Designing a nanobody against an McjB C-terminal domain protein

How does a binder grip a surface made largely of nonpolar side chains and backbone, with few charges to guide it? That was the problem posed by this site on the microcin J25-processing protein McjB C-terminal domain-containing protein from Actinomycetes.

The target sequence: MSSPETLFAADRPPLSLRLAARLAVAVALPVAHLPPRRIRLLLSMVRRGAAPATYRQAQAARSAVITVSLTCAGKGCLPRSIATALLCRLHGRWPTWRTGVRTGPFGAHAWVEAEGRAVDEGEQVLAFRPLITVEPRRP

The starting nanobody: EVQLVESGGGLVQPGGSLTLSCAASGFTISDYLMAWYRQAPGKKRELVAFIYIGGRTEYMDSVKGRFTISRDNAKNSVYLQMNSLRAEDTAVYYCAALSLLSFDQSWGQGTLVTVSS

A model of the two together, with the target as the first chain:
Amino acid sequence: MSSPETLFAADRPPLSLRLAARLAVAVALPVAHLPPRRIRLLLSMVRRGAAPATYRQAQAARSAVITVSLTCAGKGCLPRSIATALLCRLHGRWPTWRTGVRTGPFGAHAWVEAEGRAVDEGEQVLAFRPLITVEPRRP
Amino acid sequence: EVQLVESGGGLVQPGGSLTLSCAASGFTISDYLMAWYRQAPGKKRELVAFIYIGGRTEYMDSVKGRFTISRDNAKNSVYLQMNSLRAEDTAVYYCAALSLLSFDQSWGQGTLVTVSS
């Protein structure tokens, strides 16, 4: 078990989490090409049975996704958010998944929330009005 | 090539009506969020009306009840019906499209609406 103080370590997530993240990304990339209505439907089905994710769970999942995928580390916020949610689901959890629009200037973004907070997003996310939300169901 | 071309702008008296059209080419609007924005001289561009992929609409407060956004996916076009026009509605009106698949956006060149006696 590596020390929490090992700041130089390039591979922070464990191997099992990185493998799970790769699988989540492999699914999320093609799913991100679906119409938003179908993405919402698919994620709503997948979320069934999952408890709400904690902030730390969602953050760890998001970080693992970024670690294994250049698309998700960069401009691919939609596949990043989908992969993050799917990775949480593999651990029985679901973050609130959102896409939204900003009207000045016009733009779109996708992100996840846990415990009422956007996970590792800048303050700019506050300008986005949610359009599509897939939140965890209560047990 | 994605293009949006607005038409239907012009000079109209207060209380009059006008219909703006936005014809899209190079993509199918059925999978896009569509909006009308306007920019009056010396002001920031502002949202006027917004139509979701599923057909739900939203309007800025000052145009509610007077303006109607609609889409015709068969004609690949978006419309803005403007009724009970006021001087403060004078602006260049822009059609905008936003892809939820790639998050790319496209803008038309704008059409001028002047409301004056």

All structures were predicted, and every effect came from a computed assessment of the interface, not a measurement. Numbering is sequential along each chain and follows no antibody scheme.

At the start, the binder's Tyr37, Phe50, Ala96, Leu98, Gln105 and Trp107 surrounded target Phe106. The binder's CDR3 also reached target Pro36 and Cys77, while its CDR2 met target Arg129 and Leu131. Each mutant was made from, and compared with, the best design so far, called the working design.

Mutant 1. L98A, in CDR3, gave a far poorer predicted binder. The leucine had lain against target Phe106, Gly107 and Ala108, and with alanine the nanobody could not be placed reliably. A methyl group was probably too short to cover that stretch.

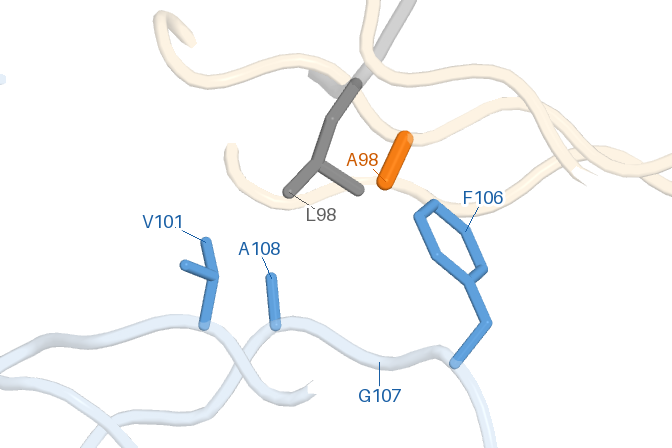
L98A beside target Val101, Phe106, Gly107 and Ala108, with the old side chain gray, the new one orange and target residues blue. Only one of the repeated predictions is pictured each time, with dashes for its possible hydrogen bonds; some don't hold up in repeat predictions, and the text doesn't count them.

Mutant 2. With D31P/F103V, the modelled interface deteriorated sharply. Binder Asp31, in CDR1, had made no consistent contact, whereas Phe103, in CDR3, had spanned target Cys77, Leu78 and Ala108 through Ala110. Valine's shorter reach was a plausible cause, but the complex was uncertain and the proline may have contributed.

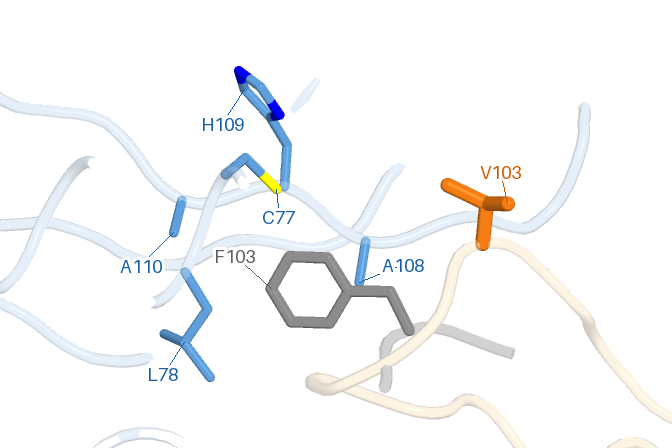
F103V laid onto the earlier design's pose, with target Cys77, Leu78, Ala108, His109 and Ala110.

Mutant 3. F103L alone had a strongly negative predicted effect. No dependable arrangement replaced the ring's contacts around target Cys77 and His109. Hydrophobicity alone seemed insufficient here, perhaps because a shorter, branched side chain could not bridge the target's helix and strand.

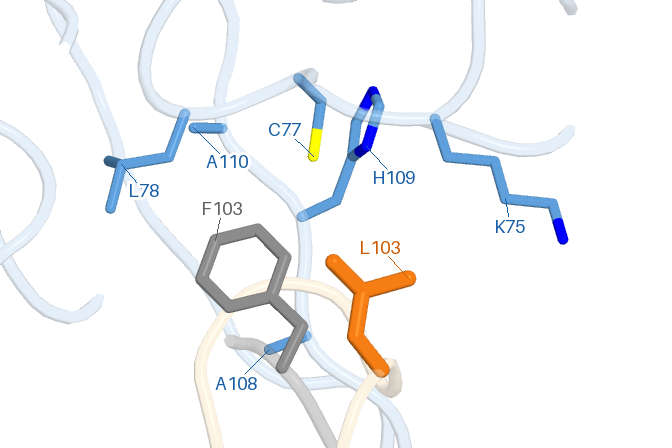
F103L overlaid on the earlier pose, near target Cys77, Leu78, Ala108 and His109.

Mutant 4. Predicted affinity decreased with A97V. This CDR3 alanine had only grazed target Phe106, and the mutant's position was unresolved, so the contacts explained little. Added bulk may have disturbed the base of the loop.

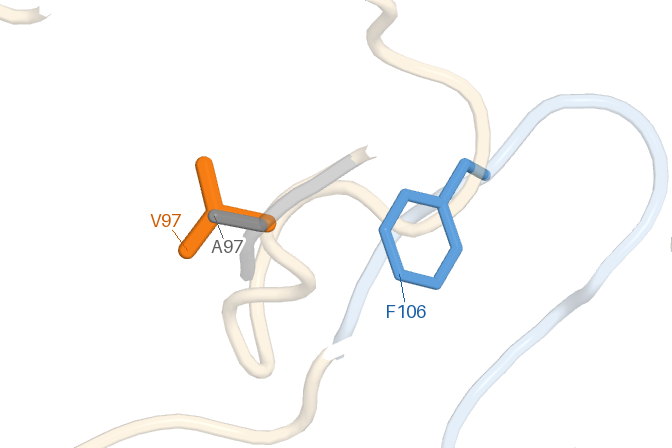
A97V superimposed on the earlier pose, with target Phe106.

Mutant 5. E58Y/Q105I was predicted to be severely damaging. Binder Glu58, in CDR2, had formed a salt bridge with target Arg129, and Gln105, in CDR3, had rested on target Phe106 and hydrogen-bonded to its backbone. Tyrosine lacked the charge and isoleucine the polar group, but their effects could not be separated, and no convincing complex emerged.

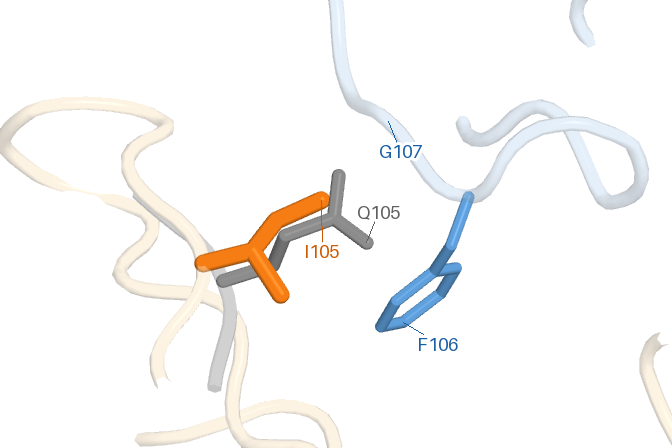
Q105I with target Phe106 and Gly107.

Mutant 6. L33M/A97F made a poorer predicted binder. Binder Leu33, in CDR1, had just brushed target Leu131, as binder Ala97 had target Phe106. Such faint contacts, and an uncertain mutant complex, left the cause open, although a larger residue at position 97 again accompanied a loss.

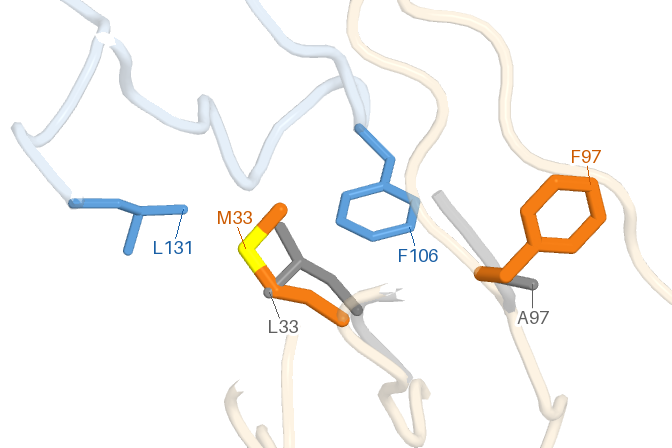
L33M/A97F laid onto the earlier pose, with target Phe106 and Leu131.

Mutant 7. L33Q decreased predicted affinity steeply. The leucine's marginal contact with target Leu131 hardly accounted for so large a loss, and the mutant had no reliable placement. A polar amide may have been ill suited to these nonpolar surroundings.

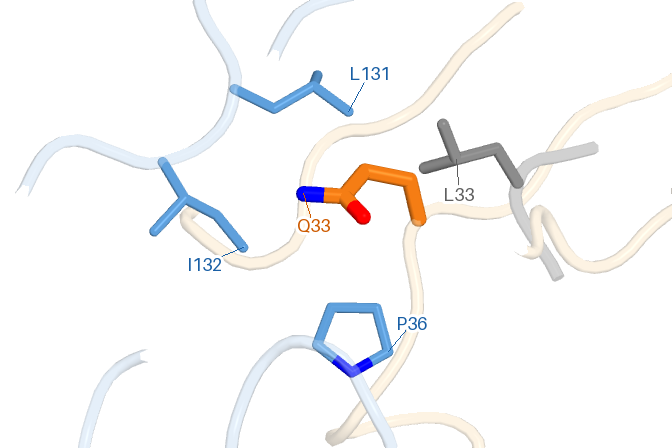
L33Q near target Pro36, Leu131 and Ile132.

Mutant 8. For Y52W, in CDR2, the predicted effect was large and negative. The tyrosine had leaned on target Leu131, while tryptophan left the binding geometry unclear. Its larger ring may not have fitted, or the lost hydroxyl may have mattered.

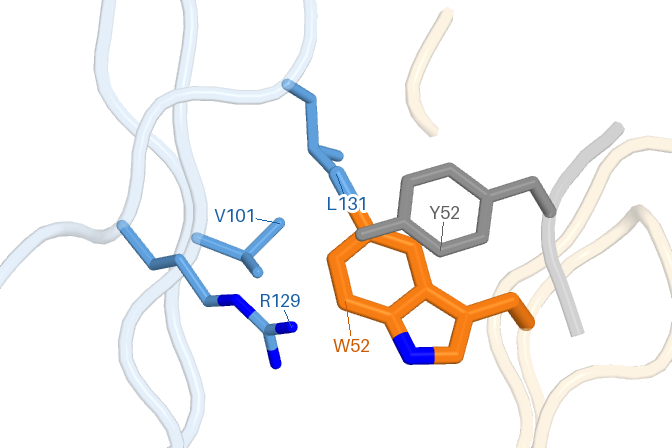
Y52W with target Val101, Arg129 and Leu131.

Mutant 9. The modelled interface deteriorated with E58K. The substitution put a positive charge where glutamate had paired with target Arg129, and the complex became uncertain. Loss of that salt bridge was consistent with both mutants at this position. The starting nanobody remained the working design.

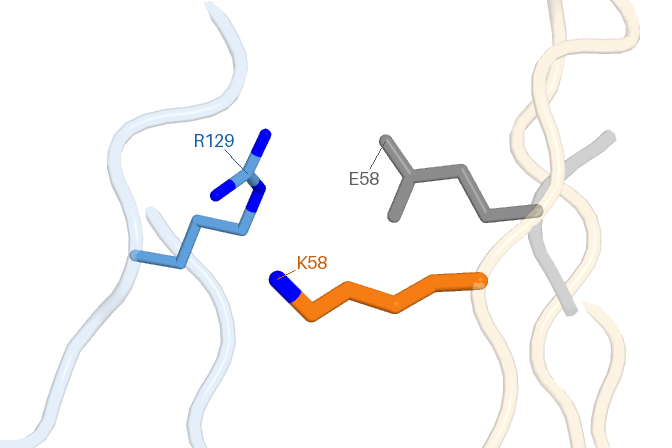
E58K with target Arg129.

Mutant 10. L101T, in CDR3, gave a better predicted binder. Leucine had skimmed target Ala32, His33, Leu34, Pro36 and Leu78, whereas threonine settled against Pro36. The smaller, more polar side chain apparently fitted this edge of the site more closely. This mutant became the working design.

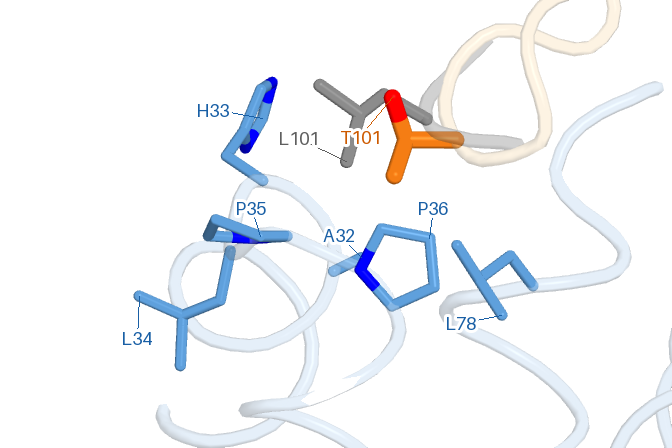
L101T beside target Ala32 through Pro36, and Leu78.

Mutant 11. L100M was predicted to be tolerated, with essentially no change. Leucine at this CDR3 position had contacted target Pro36 and Leu131; methionine kept Leu131 and exchanged Pro36 for Ala108. One nonpolar contact seemed to offset the other, and the working design kept leucine.

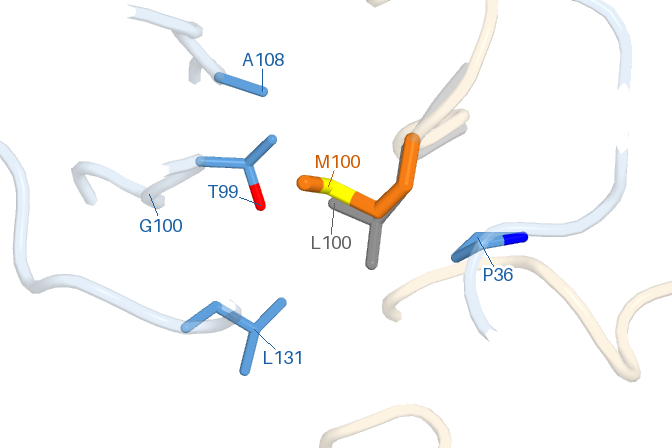
L100M among target Pro36, Thr99, Gly100, Ala108 and Leu131.

Mutant 12. With L98I, predicted affinity decreased greatly. Leucine's contacts with target Phe106, Gly107 and Ala108 gave way to an ill-defined complex. Isoleucine has the same volume but branches nearer the backbone, so, together with L98A, this suggested a need for both reach and shape.

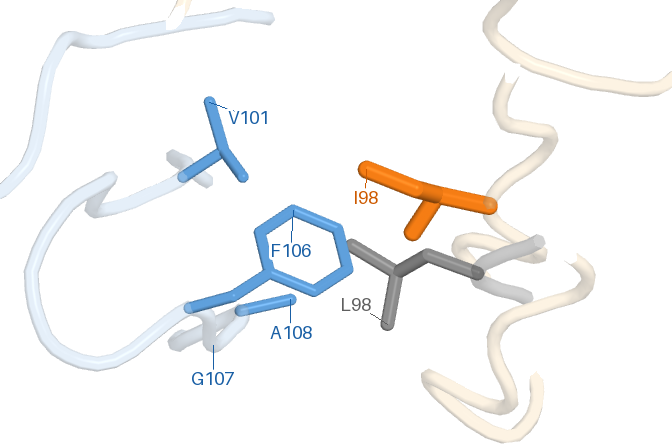
L98I with target Val101, Phe106, Gly107 and Ala108.

Mutant 13. The modelled interface improved with F103M/Q105S. Binder Met103 retained the ring's contacts with target Cys77, Ala108 and His109 and added Leu78, which binder Thr101 now also reached. Binder Ser105 lost the backbone hydrogen bond to target Phe106 and scarcely met that residue. Long, unbranched methionine may have adapted where leucine and valine could not, but neither substitution was tested alone. Both were carried forward.

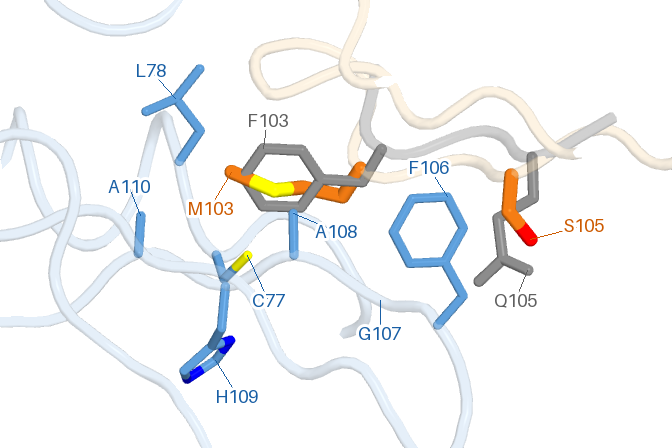
F103M/Q105S with target Cys77, Leu78 and Phe106 through Ala110.

Mutant 14. S105E had a negative predicted effect. Serine and glutamate alike made only glancing contact with target Phe106, so the contacts did not explain the difference. A charge without a partner was one possible cost, and serine stayed.

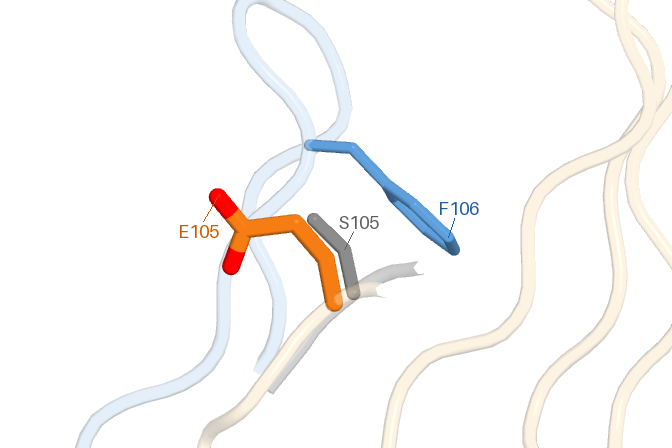
S105E beside target Phe106.

Mutant 15. L33P produced a much poorer predicted binder. By now binder Leu33 sat against target Val101 and Leu131, and with proline no trustworthy complex was found. Proline probably removed that nonpolar cover and may also have distorted the binder's backbone.

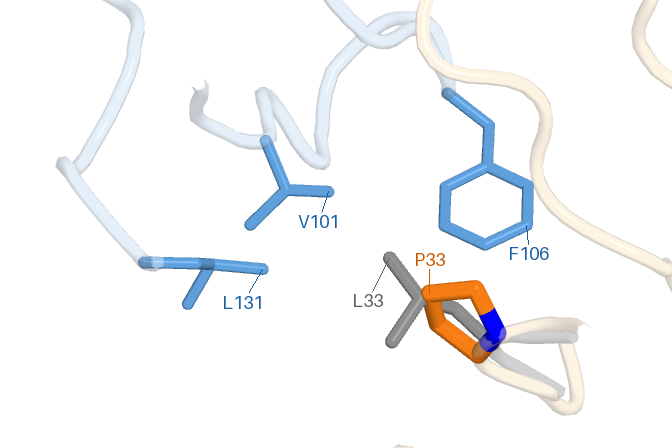
L33P overlaid on the earlier pose, with target Val101, Phe106 and Leu131.

Mutant 16. T101K was predicted to be damaging. Lysine lay against target His33 and hydrogen-bonded to its backbone, but gave up threonine's contacts with target Pro36 and Leu78. The new bond apparently did not repay the loss of a compact fit, so threonine was retained.

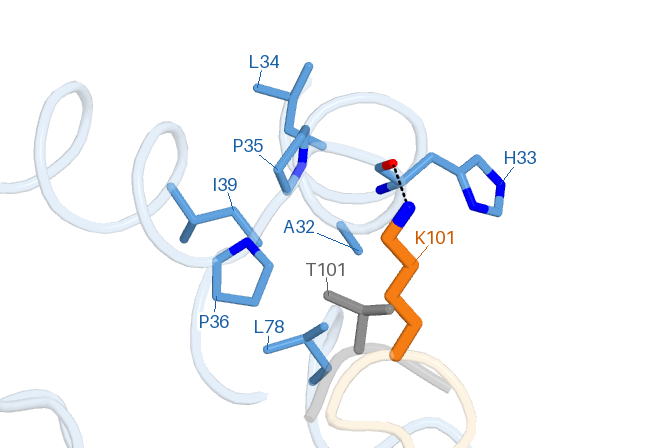
T101K near target Ala32 through Pro36, Ile39 and Leu78.

Mutant 17. Predicted affinity increased with F50I, in CDR2. Phenylalanine had touched target Val101 and Phe106, and isoleucine kept only Phe106, so the contacts offered no direct explanation. A smaller side chain may have eased crowding around the target's ring. The substitution joined the working design.

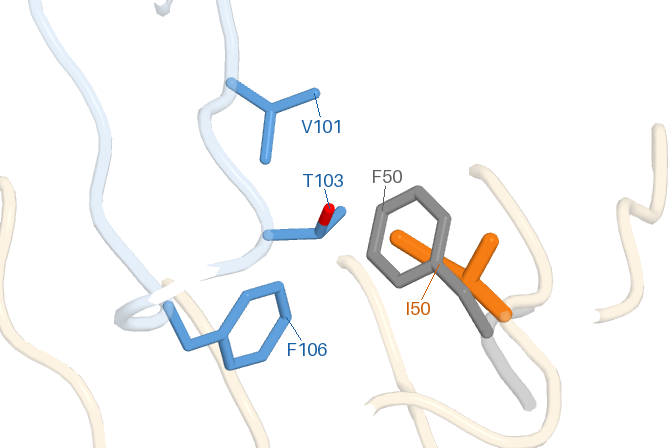
F50I with target Val101, Thr103 and Phe106.

The best design overall carried F50I/L101T/F103M/Q105S. It was a far better predicted binder than the starting nanobody, with a confidently modelled interface.

Its sequence: EVQLVESGGGLVQPGGSLTLSCAASGFTISDYLMAWYRQAPGKKRELVAIIYIGGRTEYMDSVKGRFTISRDNAKNSVYLQMNSLRAEDTAVYYCAALSLTSMDSSWGQGTLVTVSS

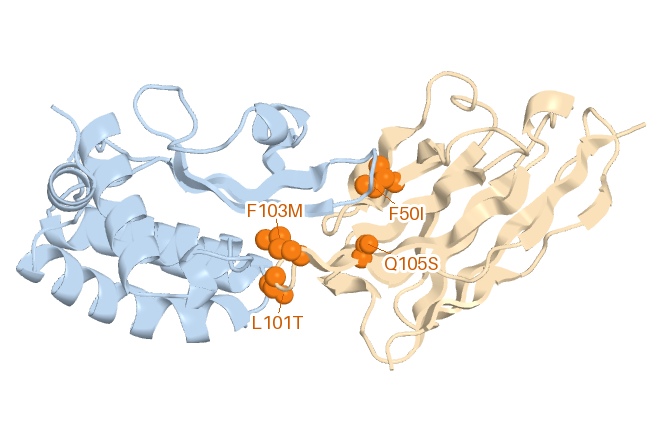
The whole final complex, with the target pale blue, the binder pale orange and side chains that differ from the start as orange spheres.

What did this target want from a binder? The predictions favored a nonpolar cradle for target Phe106, built from binder Ala35, Tyr37, Ile50, Ala96, Leu98 and Trp107, with leucine strongly preferred at 98 and isoleucine preferred to phenylalanine at 50. Alongside it, the binder's framework residues Tyr37 and Leu47 held target Thr103, the tyrosine hydrogen-bonding to its backbone. Binder Leu33, Tyr52 and Leu100 covered target Leu131, while target Arg129 received a salt bridge from binder Glu58 and a hydrogen bond from Tyr52.

In the binder's CDR3, the predictions favored leucine or methionine at 100, compact threonine at 101, and flexible methionine at 103 together with small, neutral serine at 105. They argued against glutamine or proline at 33, tryptophan at 52, losing the acid at 58, enlarging 97, shortening or reshaping 98, lysine at 101, branched aliphatic residues at 103 and glutamate at 105. Across this largely nonpolar site, a side chain's shape appeared to matter more than hydrophobicity alone.